Mutations in a minibinder against a bacterial tRNA methyltransferase

The binder covers a patch of bacterial tRNA (cytidine(34)-2'-O)-methyltransferase where a helix bearing aromatic side chains leads into a strand, with loops and charged residues around it. The binder itself is a helical protein of 72 residues.

Target sequence: MFNVVLVEPEIPSNTGNIIRLCANAGAQLHLIEPLGFKLNDAKMRRAGLDYHEFVSMRVHRSWQDFISHETVHAARMFAFTTRGASQLHHHTFAQDDWFIFGPETRGLSTELLAQFKPEQRVRLPMRPGNRSLNLSNAVAITVFEAWRQQDFAGGV

Starting binder sequence: NDDDANGDGGTPEERERHEIALLDALFEFQRKYNNNEEARAYIAAVVDRLMAGEISRSQTTSLIKAKMAELQ

Predicted structure:
Amino acid sequence: MFNVVLVEPEIPSNTGNIIRLCANAGAQLHLIEPLGFKLNDAKMRRAGLDYHEFVSMRVHRSWQDFISHETVHAARMFAFTTRGASQLHHHTFAQDDWFIFGPETRGLSTELLAQFKPEQRVRLPMRPGNRSLNLSNAVAITVFEAWRQQDFAGGV
Amino acid sequence: NDDDANGDGGTPEERERHEIALLDALFEFQRKYNNNEEARAYIAAVVDRLMAGEISRSQTTSLIKAKMAELQ
């Protein structure tokens, strides 16, 4: 199972889409507060009304709280940023890997990124001169590439 | 609670109110008891009953709140 972490997500429809994606791909979803929306927001409810999907996700009060309570292997955490030194397709991912994504408008903070080794700061390749990918798209691409490397194990 | 299985009252407004209450209870549970795997398994089983049509949203909310009170 892969682990997806959204740090301080801002846009409810993105989080709703990611809840559905993680359920479909068998990934464990974590949200790090503060959220830019309420979890009962109508846009969240329209995107992911399956209560199993809500029950399976985990919500943490802060990054420190998350690190204190989850069994995380520091070498298997990957921070996704447009400034990443390595590219998605150059990584070999393993079961139980952790994929960390920042807020939509500002990305992961410099302070948080400093906790990751350069080879663990990953970018998704894009054509030059383009805006960053939508958060839900970035998560989907990452999860499906990692799952592809596992030959879509558990998929049908 | 007078809620029916799988649904709570007949009006869209009543159903939305019950849905919001349920989501609020689920969110509160996860914030407080994220590390309690036994409690998480209990809540997942209660949600299974809701999705199977055995209990209403209102009944589900009540069970979650009762579990939180028990864990307090």

All structures and binding changes here are computed predictions, not measurements. Each variant is made from the template, meaning the best design so far, and compared with it.

N34T, in the loop after the binder's first helix, gives a predicted gain. The asparagine rests against target R58 and hydrogen bonds to target E70. The threonine instead uses its backbone to bond to R58, and both touches target V59 and bonds to its backbone. Closer pairing with the target's strand probably accounts for the gain, and T34 joins the template.

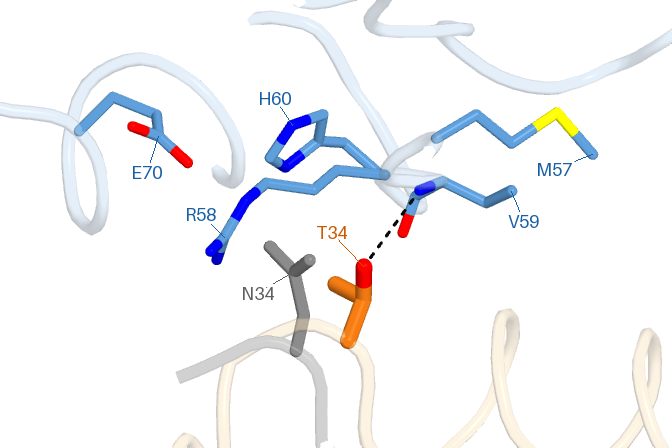
N34T, with the old side chain in gray, the new one in orange, and target residues including R58, V59 and E70 in blue. Throughout, dashed lines are the polar contacts of just the one model drawn; only those that persist from model to model count as bonds in the text.

R40Y, in the second helix, leaves predicted binding about the same. The arginine hydrogen bonds to the backbone of target V55 and S56 and lies against target R58 despite their like charges. Tyrosine keeps only the contact with R58, where its broad, uncharged ring may offset the missing bonds. The template keeps arginine.

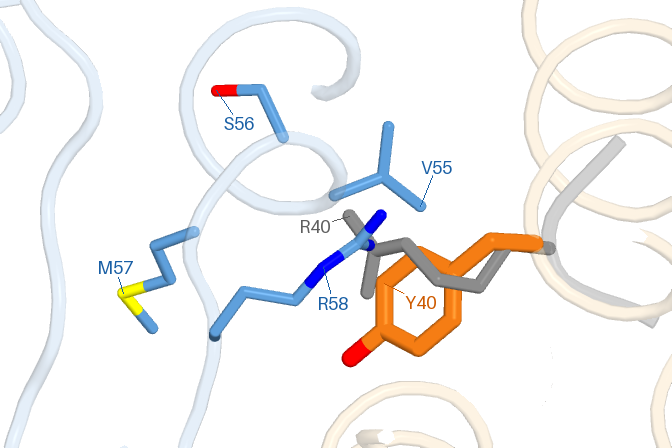
R40Y beside target V55, S56, M57 and R58.

R40V is expected to be a weaker binder. Valine has no lasting contact with the target, and binder T34 loses its hold on the strand too. This side chain seems too short to span the gap that arginine crosses.

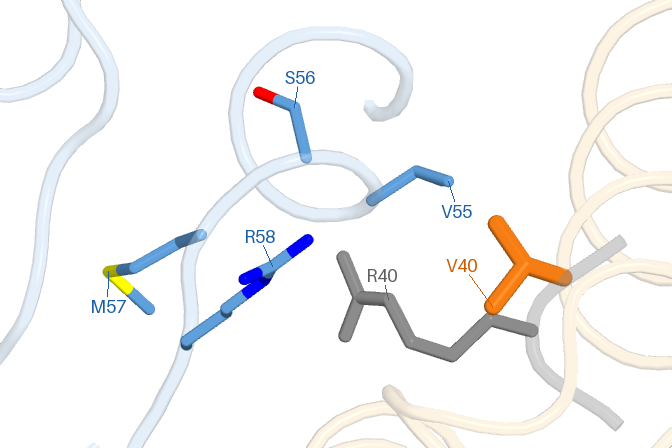
R40V with target residues V55 through R58.

T34D brings a predicted loss. Aspartate touches target R58 but gives up threonine's hydrogen bonds to the strand, while binder R40 lets go of the backbone of target V55 and S56. Together with the previous variant, this suggests that binder positions 34 and 40 support each other.

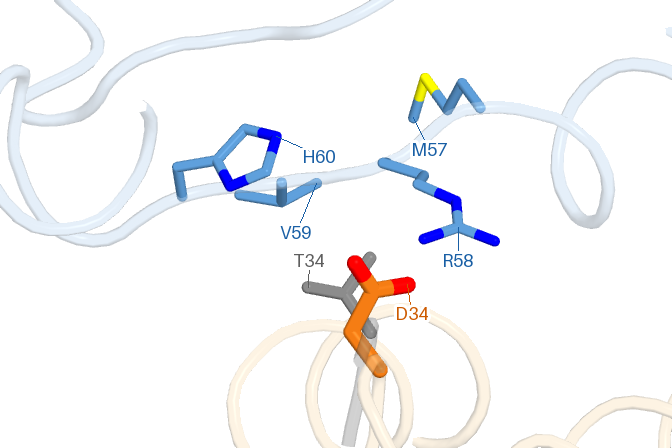
T34D alongside target M57, R58, V59 and H60.

I20W, in the first helix, makes no real difference to the prediction. Isoleucine only grazes target N40 and R45, whereas tryptophan settles against both. The extra contact brings no evident benefit, so isoleucine stays.

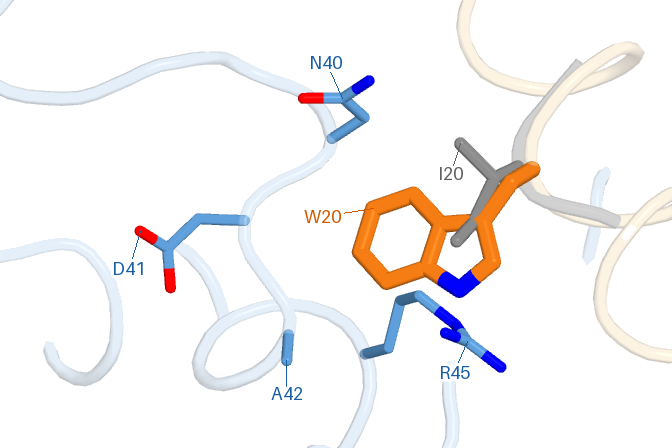
I20W near target N40 and R45.

With Q30L, also in the first helix, the design is expected to be a stronger binder. Glutamine hydrogen bonds to the backbone of target F54, V55 and M57 and touches target V59. Leucine trades these for packing against M57, while binder E19 and L23 reach target L49. A nonpolar side chain plausibly suits these hydrophobic neighbors better than an amide that must shed water to bond. L30 is carried forward with T34.

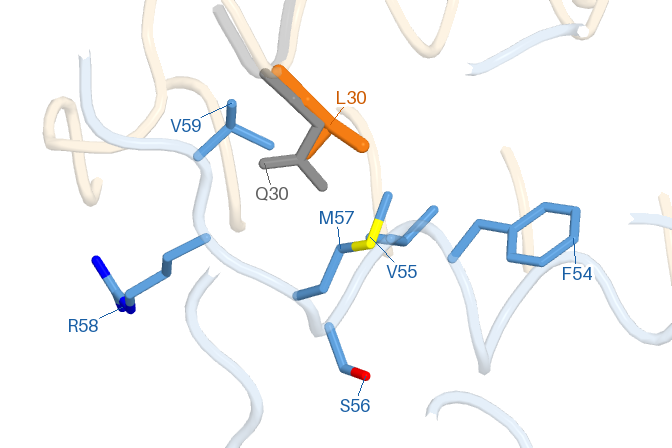
Q30L with target residues F54 through V59.

V47E, in the second helix, is a predicted loss. Glutamate meets the same target residues as valine, Y51, H52 and V55, but the hydrogen bond from binder D48 to target H52 disappears. The likely cost is partly burying a charge against a largely nonpolar surface.

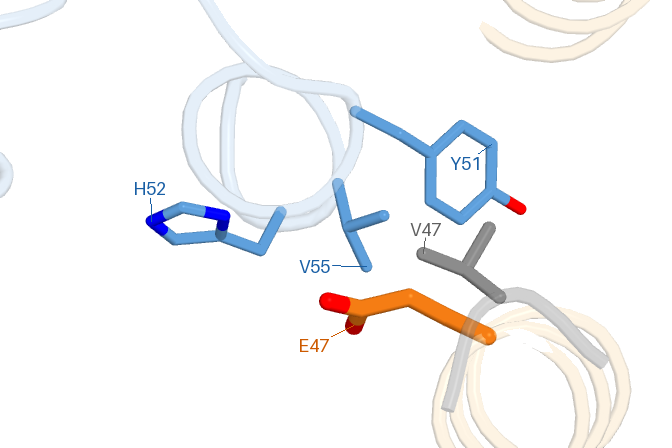
V47E facing target Y51, H52 and V55.

L63R, in the third helix, has no clear effect on predicted binding and is not kept. Neither leucine nor arginine maintains contact with the target from this position.

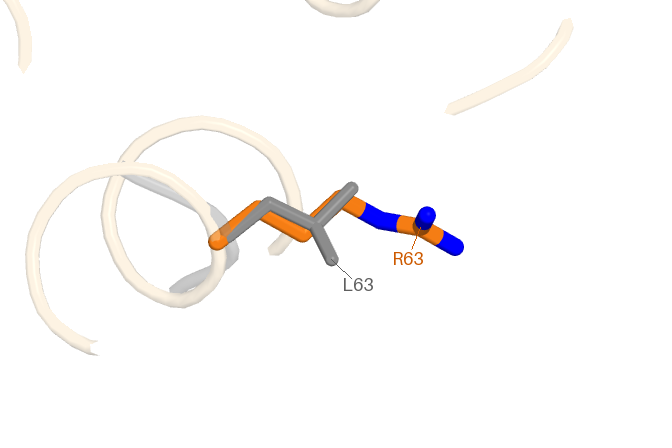
L63R, with no target residue close enough to draw.

D48N, in the second helix, is predicted to bind about as well as the template. Aspartate's hydrogen bond to target H52 goes, and asparagine puts nothing in its place. The template retains D48, although that bond looks dispensable, and its loss alone is unlikely to explain V47E.

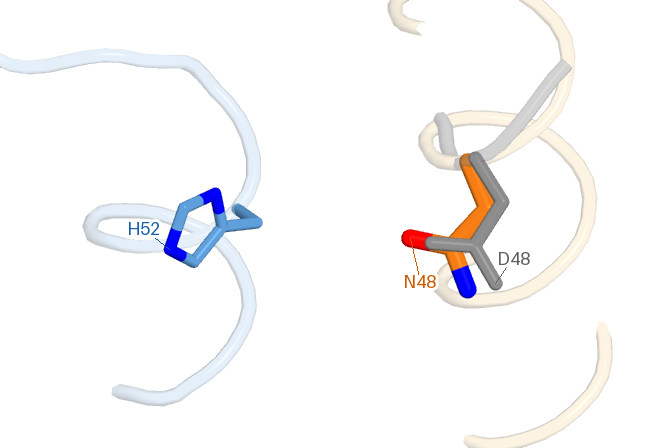
D48N next to target H52.

L23F, in the first helix, leaves the prediction level. Leucine sits among target R45, L49, Y51 and F54, and phenylalanine keeps all but L49. There appears to be room for a ring but no reward for it, and leucine remains.

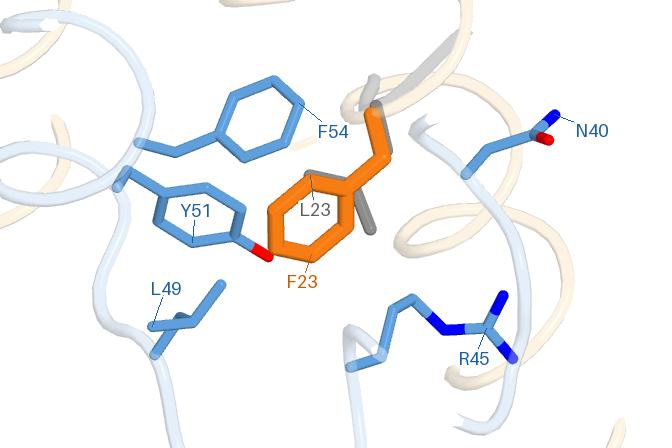
L23F among target N40, R45, L49, Y51 and F54.

For R57K, in the third helix, expected binding is essentially unchanged. Arginine hydrogen bonds to target Y51, while lysine simply leans on it, so that bond seems to matter little. The mutation is not carried forward.

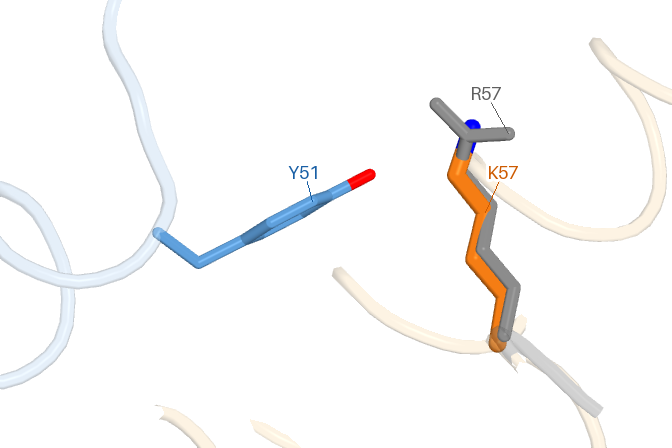
R57K beside target Y51.

I55V, in the loop before the binder's third helix, is neutral in the prediction. Neither side chain engages the target steadily, and the template stands.

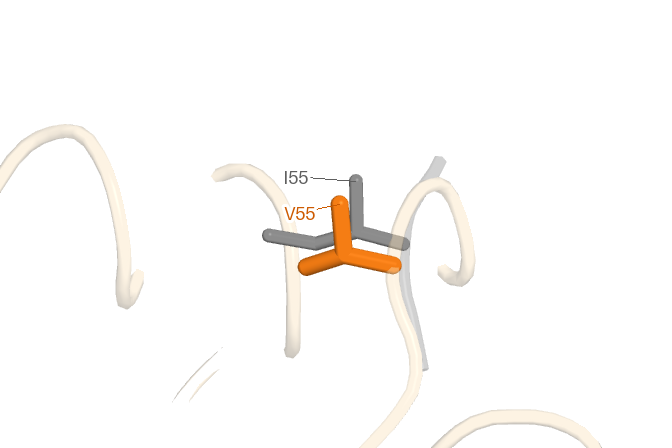
I55V in the binder, with no target residue near enough to show.

L23Y yields neither a predicted gain nor a loss. Like phenylalanine, tyrosine contacts target R45, Y51 and F54 and gives up target L49. Its hydroxyl finds no hydrogen bond on the target, and leucine again stays.

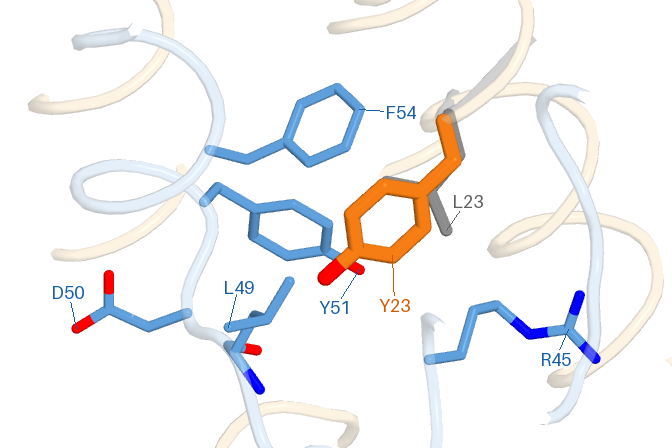
L23Y among target R45, L49, Y51 and F54.

R40Q is expected to be a weaker binder. In the current template, arginine bonds to the backbone of target V55, S56 and M57. Glutamine touches and hydrogen bonds to target R58, but the backbone bonds are gone, as is the salt bridge from binder E37 to R58. It apparently offers neither arginine's reach nor tyrosine's broad face.

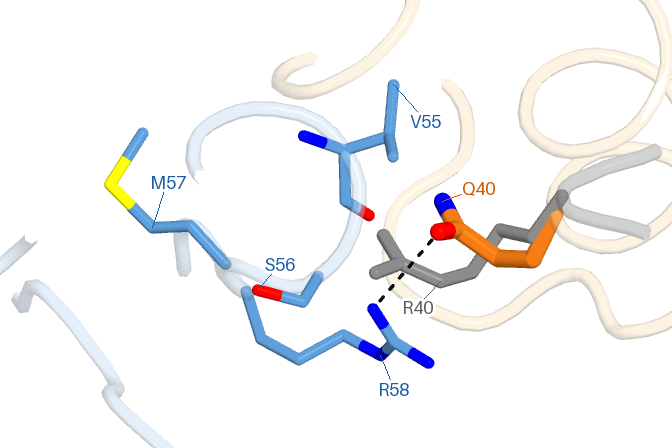
R40Q alongside target V55, S56, M57 and R58.

I43Y, in the second helix, leaves modelled binding where it was. Tyrosine presses on target V55, which isoleucine only brushes, but binder L26 loses its own contact with V55. One contact may simply replace another, and the mutation is not kept.

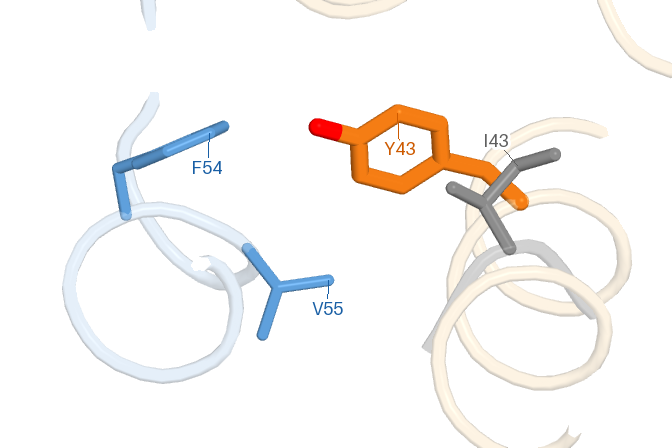
I43Y near target F54 and V55.

R40D produces a large predicted loss. Aspartate turns the like-charge pairing with target R58 into a salt bridge, which sounds attractive. Yet it forfeits arginine's bonds to the backbone of target V55, S56 and M57, and binder T34 loses its backbone bond to R58. A short carboxylate cannot donate hydrogen bonds to backbone carbonyls and may repel them, which probably outweighs the charge match.

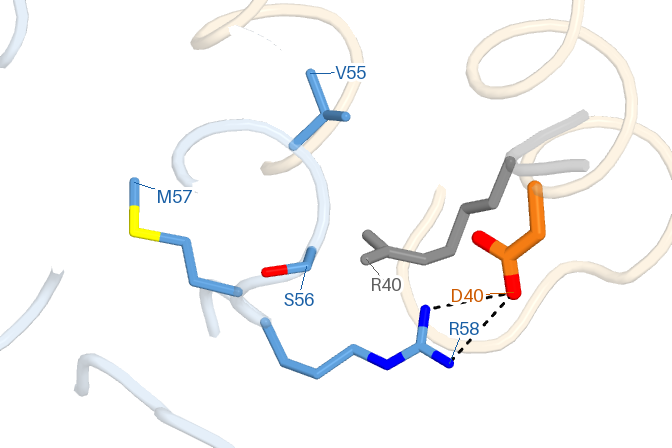
R40D with target residues V55 through R58.

L22H, in the first helix, is expected to make a weaker binder. Both side chains lie against target Y51, and the scattered contact changes elsewhere offer no clear explanation. The more polar histidine may just be a poorer cover for that ring.

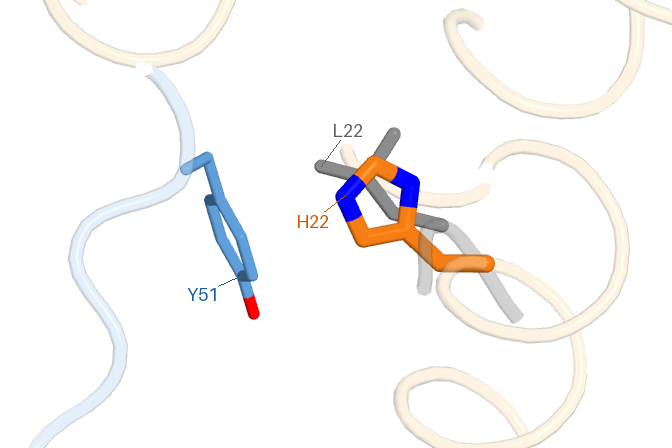
L22H next to target Y51.

E37M, in the second helix, comes with a predicted loss. Glutamate forms a salt bridge with target R58, whereas methionine hardly reaches it, and binder R40 also stops resting on R58. The negative charge may help those arginines lie side by side.

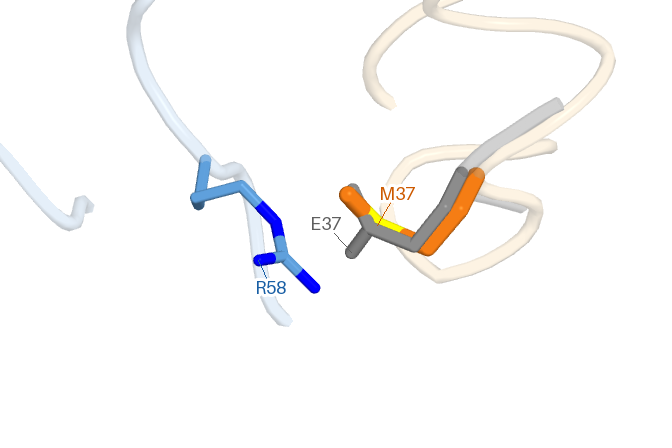
E37M beside target R58.

F27Y, in the first helix, gives a predicted gain. Phenylalanine contacts target L39, N40, F54 and M57. Tyrosine lies against target L35, L39 and V59 and hydrogen bonds to target E33. Keeping the ring among hydrophobic residues while giving its hydroxyl an acidic partner is the likely advantage, and Y27 enters the template.

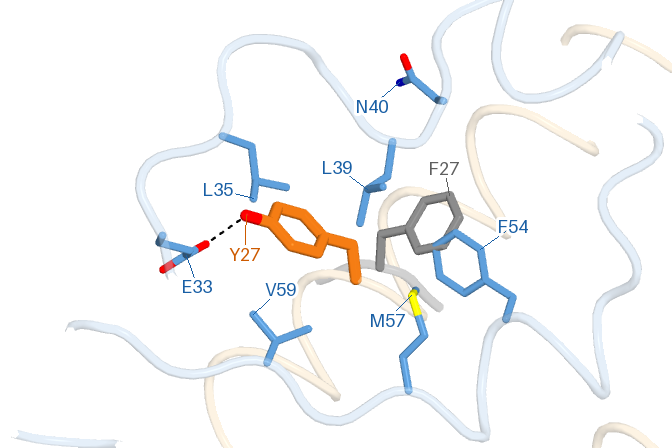
F27Y among target E33, L35, L39, N40, F54, M57 and V59.

The best design overall combines N34T, Q30L and F27Y. It is expected to be a much stronger binder than the start, and its interface is predicted with confidence.

Final binder sequence: NDDDANGDGGTPEERERHEIALLDALYEFLRKYTNNEEARAYIAAVVDRLMAGEISRSQTTSLIKAKMAELQ

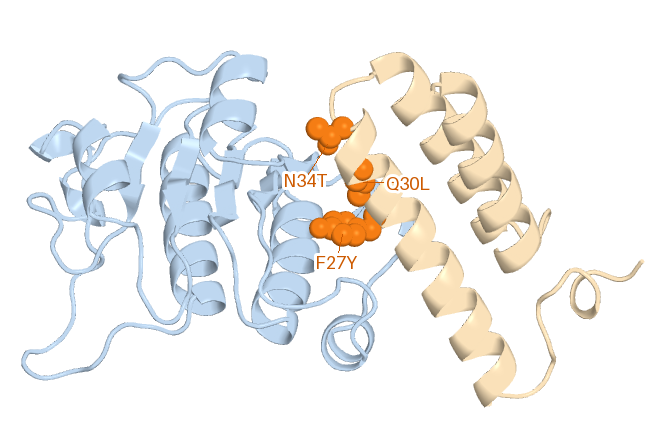
The final complex, with the target in pale blue, the binder in pale orange, and side chains that differ from the start as orange spheres.

Against this target, the predictions favor a hydrophobic center flanked by hydrogen bonds to the target's backbone. Binder L23, L26 and L30 cover the surface around target F54 and V55, with leucine preferred to glutamine at 30 and aromatic rings tolerated at 23. Position 27 does better with a tyrosine that reaches target E33. Binder positions 22 and 47, against target Y51, favor nonpolar side chains over the histidine and glutamate tried there.

Around target R58 and V59, the predictions favor a binder with threonine at 34 to pair with the strand, glutamate at 37 for the salt bridge, and arginine at 40 to reach the backbone, although tyrosine matches it on an earlier template. Added bulk at binder positions 20 and 43 earns nothing, and the changes at 48, 55, 57 and 63 matter little. They disfavor aspartate at 34, methionine in place of the acid at 37, and smaller side chains at 40, above all aspartate, however inviting the target's nearby positive charge looks.